# Changing a minibinder against a methyltransferase, step by step

The target was a class I SAM-dependent methyltransferase.

Target sequence: MNHADHVALIEDGVEGRGGRWADLGSGEGAFTLALADVLGPEAHIVAVDKDSHVLRAIAGRFETRVADFTRPLDLKDLDGVLMANSLHYVRDKEPVLTAVHAMLREGGRLIVVEYGTDRGNAWVPYPFSYQRWETMAARAGFTGTRLLRTVPSHWLGSMYSAVSEAPPHPGRPSGPSRHLPMNGEELGTSP

Starting binder: VSPADFRSLPVLDDELRLARRRRAGLPAPPPRVPVNARVVAEMAKMDEDDLRTLARGVRRRLAE

Here is the predicted structure of the unmutated complex.
Amino acid sequence: MNHADHVALIEDGVEGRGGRWADLGSGEGAFTLALADVLGPEAHIVAVDKDSHVLRAIAGRFETRVADFTRPLDLKDLDGVLMANSLHYVRDKEPVLTAVHAMLREGGRLIVVEYGTDRGNAWVPYPFSYQRWETMAARAGFTGTRLLRTVPSHWLGSMYSAVSEAPPHPGRPSGPSRHLPMNGEELGTSP
Amino acid sequence: VSPADFRSLPVLDDELRLARRRRAGLPAPPPRVPVNARVVAEMAKMDEDDLRTLARGVRRRLAE
Repeated sequence: MNHADHVALIEDGVEGRGGRWADLGSGEGAFTLALADVLGPEAHIVAVDKDSHVLRAIAGRFETRVADFTRPLDLKDLDGVLMANSLHYVRDKEPVLTAVHAMLREGGRLIVVEYGTDRGNAWVPYPFSYQRWETMAARAGFTGTRLLRTVPSHWLGSMYSAVSEAPPHPGRPSGPSRHLPMNGEELGTSP
Repeated sequence: VSPADFRSLPVLDDELRLARRRRAGLPAPPPRVPVNARVVAEMAKMDEDDLRTLARGVRRRLAE
């Protein structure tokens, strides 16, 4: 894929411009650059990868952090998180997804780009189809999970992009409908 | 394709360079350390994103 293809994969997952985002497992920043184009120049993007060598490609353009995203990152109140071809390296995804949920503000977004297969290999050991992703995201407390795009892959059949939302934090009796249309919505009315 | 098909990071980097040149229709010099024909054929199916995914996977496995 070229840069325009990367933009097309993620652009419908972003609402508005600007904000604070993290690209977890950014690599050399192919999707970091695409995200920057979608969000515009007012956005703050932190690119996170455990490999310092790959981050050098973008260190002059973005805030970079050499870190393992499976461990605590001390990121919070993010408007979004992007994980492009990075989550499939993690066998036990639930702790990572719980941590990502906690990094996001209410209504913050998680965008994933992954191979559309459940059959792993030596290089993509723990892939997950969109259908499996829906289940995993919901289990981690994300809502509104939807497919954005699917593109063919001659190697592994397809790649897909998807978006999910971090809802209002549980346990708030009157808070969870804050973003819904008003018809008594925030003070005891269900949609 | 398996980790055993790449013996070191220089071998991986050489094979990635050769695969990218073949994809671009450019002449490719002989590899420094040849990998088997199955690896070459699988890499011929890979676009740039696939090659980055392969490279990350191999680098991760070799560092372990």

All structures and binding outcomes here were computed, and none was tested by experiment.

## 1. T53V and G57M

Together, T53V and G57M left predicted binding about the same. In the binder's third helix, V53 kept threonine's backbone hydrogen bond to target Y89 and its contacts with Y115 and W155, while adding N85 and H88. Binder G57 had only grazed target Y89 and W123, whereas methionine lay against both and reached P125. Elsewhere, binder R20 gained a salt bridge to target E28, but binder V58 left target W123. The added contacts brought no net benefit, so the starting design remained the parent, the best design so far and the base for the next change.

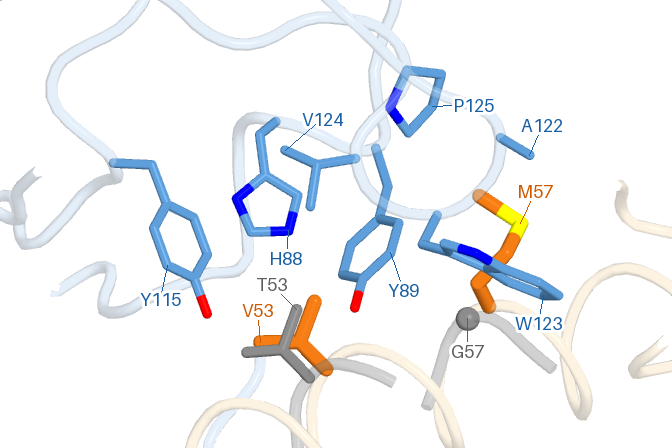
T53V and G57M, with old side chains in gray, new ones in orange, and target residues including Y89, Y115 and W123 in blue. Throughout, dashed lines are the polar contacts of just the one model drawn; the description keeps to bonds found in a majority of the models.

## 2. D47R

D47R made the design far less likely to bind, by the model, and was discarded. Binder D47, in the loop before the third helix, had hydrogen-bonded to the backbone of target M1. With arginine, the binder could not be placed reliably. A long, positive side chain probably could not replace a short hydrogen-bond acceptor at the target's amino terminus.

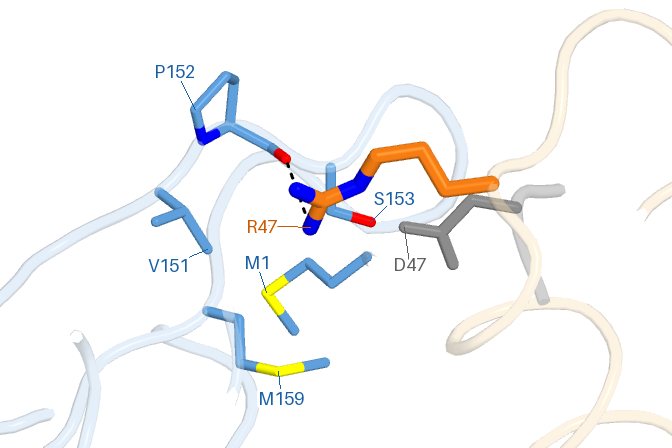
D47R beside target M1, S153 and M159.

## 3. R56Q

The predicted effect of R56Q was negative. Binder R56 had formed a salt bridge with target D49, hydrogen-bonded to the backbone of target G25 and rested against Y89. Glutamine is shorter and uncharged, so it plausibly could not sustain this network, although the variant's structure was too uncertain to show it. The parent stayed.

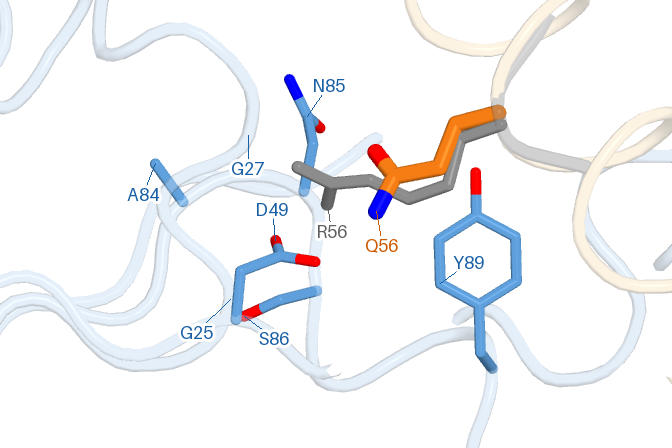
R56Q among target G25, D49, N85 and Y89.

## 4. D14T

With D14T, the design was expected to be a stronger binder, and it became the parent. Neither residue at this first-helix position made lasting contact with the target. Elsewhere, binder D50 gained a hydrogen bond to target S153, while binder R52 lost its salt bridge to target E28 and binder R60 its hydrogen bond to the target Y89 backbone. The benefit may have been indirect, as these mixed shifts did not clearly explain it.

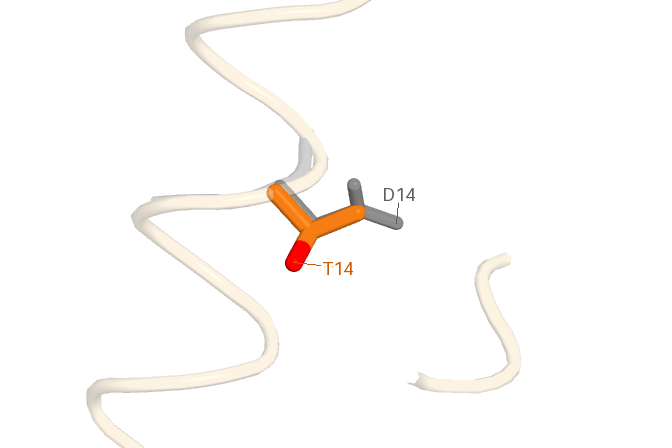
D14T, with no target residue near enough to draw.

## 5. M46F and L54Y

The pair M46F and L54Y had a strongly negative predicted effect and was dropped. Binder M46 had leaned on target W155, and binder L54 on both W123 and W155. No dependable complex emerged for the variant. Rigid rings may have fitted these tryptophans less well than the aliphatic side chains did, but neither change was tested alone.

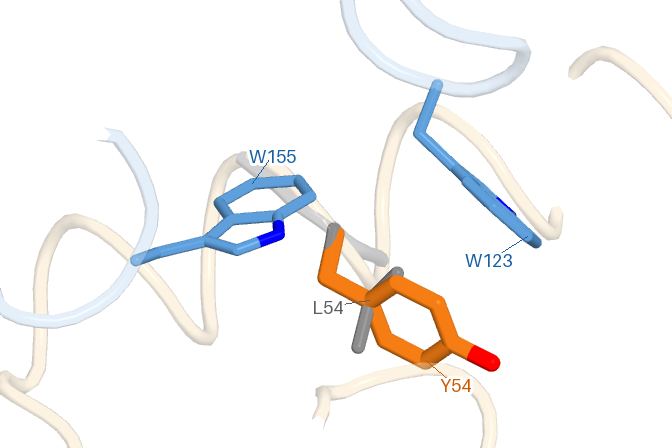
L54Y with target W123 and W155.

## 6. R52E and L54F

Combining R52E with L54F gave what was expected to be a weaker binder, so the parent stood. Binder R52 had only brushed target H6, E28 and A30. Glutamate hydrogen-bonded to the E28 backbone but also put its negative charge near that acidic side chain. Binder F54 kept leucine's contacts with target W123 and W155.

Binder E42 and K45 picked up contacts with target W155, yet the hydrogen bonds from binder D50 to target S153 and from binder T53 to target Y115 disappeared. Charge repulsion, the bulkier ring or both could have been responsible.

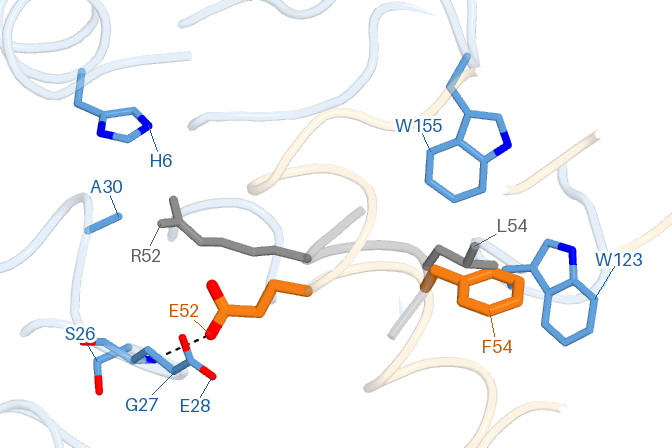
R52E and L54F near target H6, E28, W123 and W155.

## 7. D50I

By the model, D50I left the design much less likely to bind. Binder D50, in the third helix, had hydrogen-bonded to target Y115 and S153 while lying against W155. Isoleucine's side chain cannot form hydrogen bonds, which may explain why the variant had no convincing placement. Aspartate was retained.

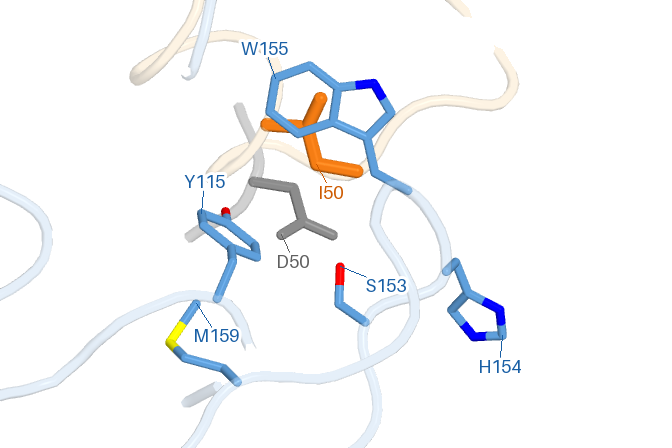
D50I laid onto the parent's pose, near target Y115, S153 and W155.

## 8. E15L

E15L had a positive predicted effect and joined D14T in the parent. Neither glutamate nor leucine at this first-helix position held on to the target, and the contacts offered no explanation. Leucine favors helices, so an effect on the binder's own fold was one possibility.

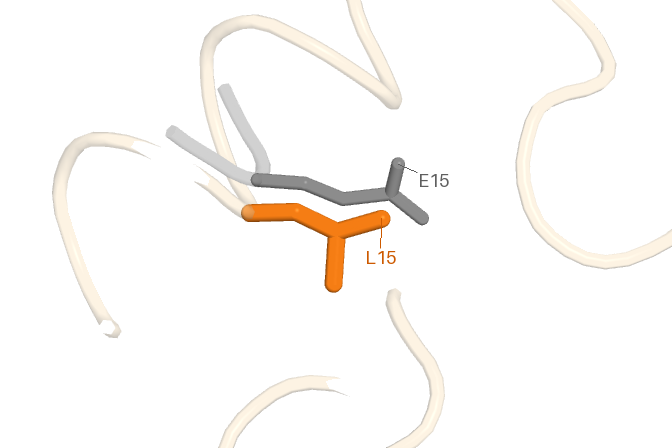
E15L, with no target residue within drawing distance.

## 9. G57W and R61V

A much weaker binder was predicted when G57W and R61V were made together, and neither was kept. Binder G57 had sat just within reach of target Y89 and W123, and binder R61 had lain along target A122 and W123. The variant's binding geometry was unresolved. Since methionine had been tolerated at position 57 in step 1, tryptophan may have been too bulky or rigid, though losing R61 could also have mattered.

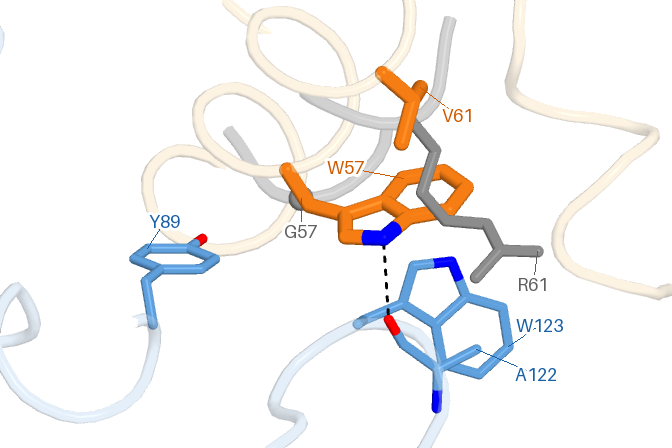
G57W and R61V beside target Y89, A122 and W123.

## 10. V1M and R22A

V1M with R22A made the design more likely to bind, by the model, and both were carried forward. The binder's first residue traded a faint contact with target W123 for an equally faint one with W155. Binder position 22, in the first helix, had no stable target contact before or after. Binder D50 now also nestled against target Y115, which may have helped, but the gain could not be assigned to either change.

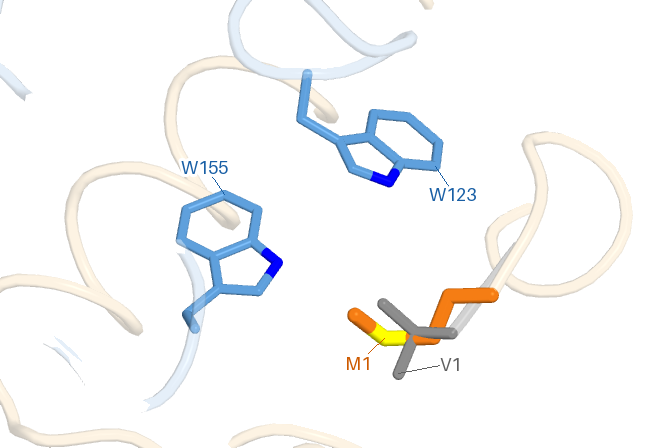
V1M with target W123 and W155.

## 11. D50Y and R56Y

For D50Y plus R56Y, the predicted effect was large and negative, and the parent stayed. Binder Y50 still touched target Y115 and W155, but hydrogen-bonded to N121 instead of Y115 and S153. Binder Y56 remained against target Y89, yet exchanged the salt bridge with target D49 for a hydrogen bond and lost the bonds to the G25 and N85 backbones. Binder D47 also let go of target M1. The neutral rings apparently preserved packing at the expense of the polar network.

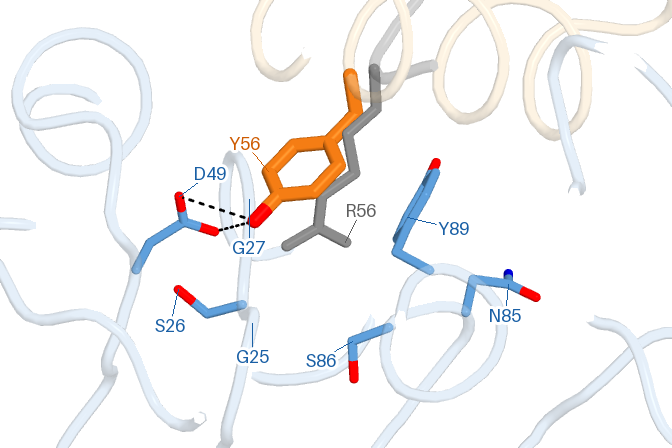
R56Y among target G25, D49, N85 and Y89.

## 12. P3Y and R56Y

The design carrying P3Y and R56Y was less likely to bind, by the model, and was set aside. Binder Y3 covered target A122 and W123, as proline had in this loop. Binder Y56 again hydrogen-bonded to target D49 without arginine's salt bridge or its bonds to the target backbone. Binder G57 also lost a backbone hydrogen bond to target Y89. Taken with R56Q, this suggested that position 56 needed arginine's charge and reach, although P3Y may have contributed.

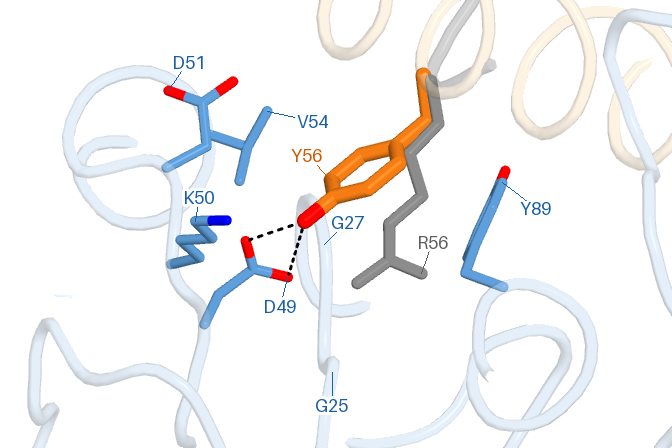
R56Y near target G25, D49, K50 and Y89.

## 13. D49N and R61V

D49N and R61V were jointly neutral in the prediction, leaving the parent in place. The binder's D49 had touched and hydrogen-bonded to target H6 and the backbone of target M1, whereas asparagine merely rested against M1. Binder V61 scarcely reached target A122 and W123, which arginine had covered. These contacts therefore seemed dispensable, pointing to G57W as the likelier cause of the loss in step 9.

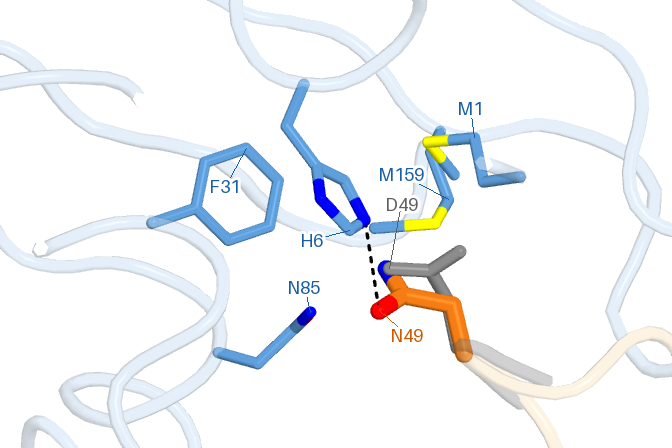
Binder D49N beside target M1, H6 and F31.

## 14. S2Y

S2Y made no appreciable difference to expected binding and was not adopted. Like serine, tyrosine in this binder loop only skimmed target W123. Binder M1 settled against that tryptophan as binder R61 withdrew, perhaps an even trade.

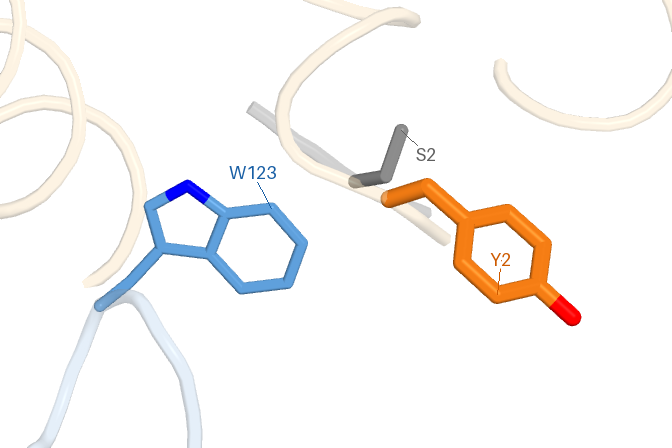
S2Y with target W123.

## 15. D50P

D50P was expected to give a far weaker binder and was rejected. Binder D50 had hydrogen-bonded to target Y115 and S153 and pressed against Y115 and W155, but the proline variant had no trustworthy bound structure. As with isoleucine and tyrosine, losing the carboxylate was the likely cost, and proline may also have distorted the helix.

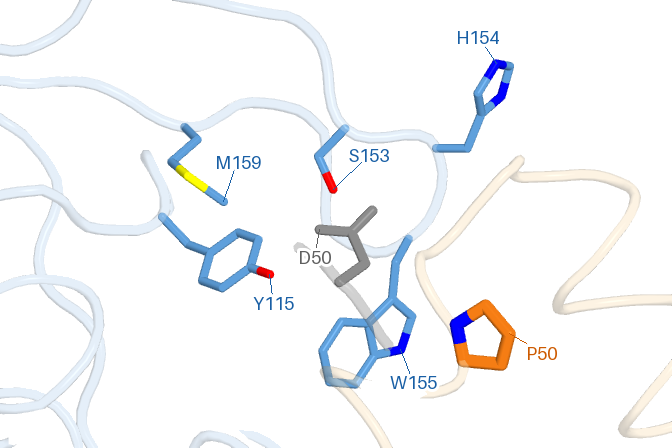
D50P laid onto the parent's pose, near target Y115, S153 and W155.

## 16. N36S

After N36S, the design was about as likely to bind as the parent, by the model. This binder loop position had no persistent target contact with either side chain. Binder D50 lost its packing against target Y115 at no evident cost. The change was not kept.

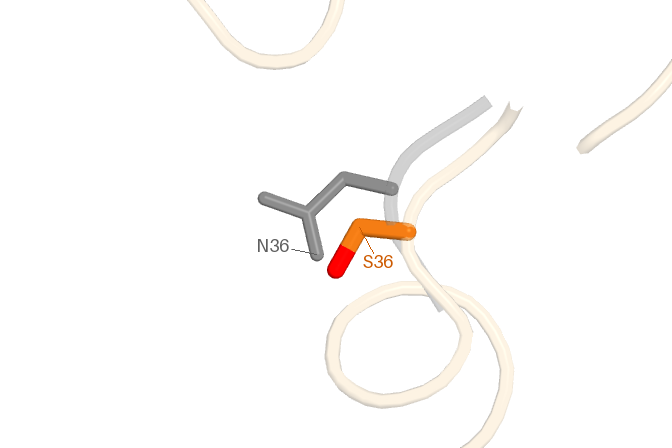
N36S, with no target residue close enough to show.

## 17. K45M

The predicted effect of K45M was negligible, so the parent stood. In the binder's second helix, methionine lay against target H154, which lysine had hardly reached. That gain may have been offset by lost packing between binder D50 and target Y115, and between binder R61 and target W123.

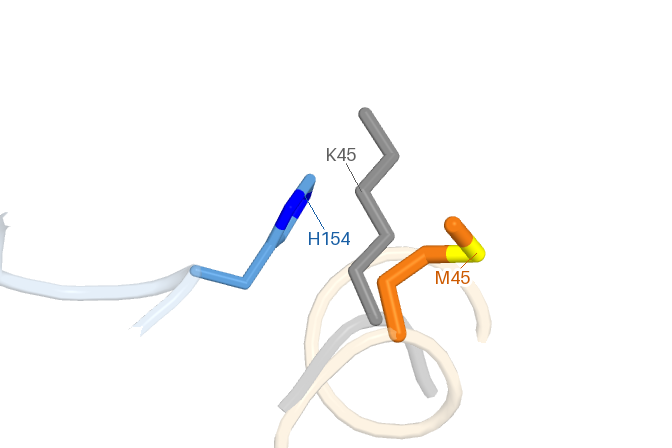
K45M beside target H154.

## 18. S2N

S2N left expected binding essentially unchanged and was not carried forward. Asparagine, like serine and tyrosine, made only glancing contact with target W123, where binder M1 again replaced binder R61. Position 2 appeared indifferent among these side chains.

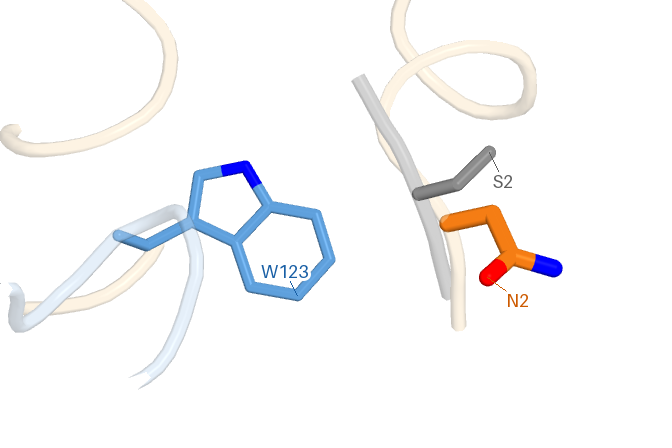
S2N with target W123.

## The best design

The best design came from step 10 and carried V1M, D14T, E15L and R22A. It had a confidently modelled interface and was expected to be a far stronger binder than the starting design.

Final binder: MSPADFRSLPVLDTLLRLARRARAGLPAPPPRVPVNARVVAEMAKMDEDDLRTLARGVRRRLAE

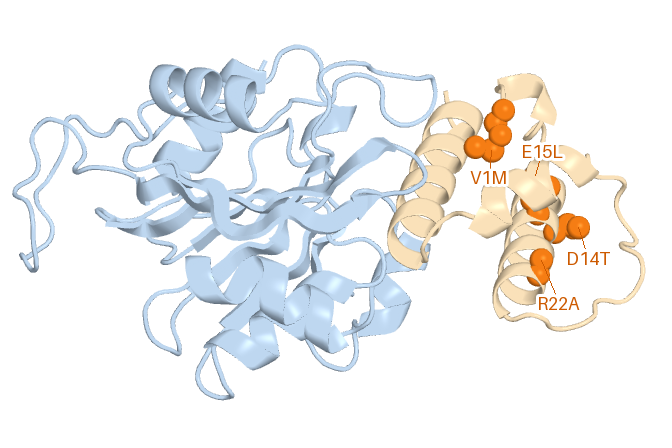
The whole final complex, with the target in pale blue, the binder in pale orange and side chains that differ from the start as orange spheres.

## What this target wants from a binder

The predictions favored keeping the binder's third helix and the loop before it as the core of the interface. Single changes gave the clearest support for a short acidic side chain at binder D47, facing the target M1 backbone, and another at binder D50, bridging target Y115 and S153. They also supported a long, positive arginine at binder position 56, reaching target D49 and the nearby backbone.

Around these anchors, the favored design covered target W123 and W155 with binder P3, F6, M46, T53, L54 and V58. Paired changes suggested, less firmly, keeping binder positions 46 and 54 aliphatic, and avoiding tryptophan at 57 and a negative charge at 52, next to target E28.

Every predicted gain came from positions with little or no target contact, so those were worth exploring even when the mechanism was unclear. Within the core, the predictions favored preserving the charged, hydrogen-bonding anchors over exchanging them for hydrophobic or aromatic bulk.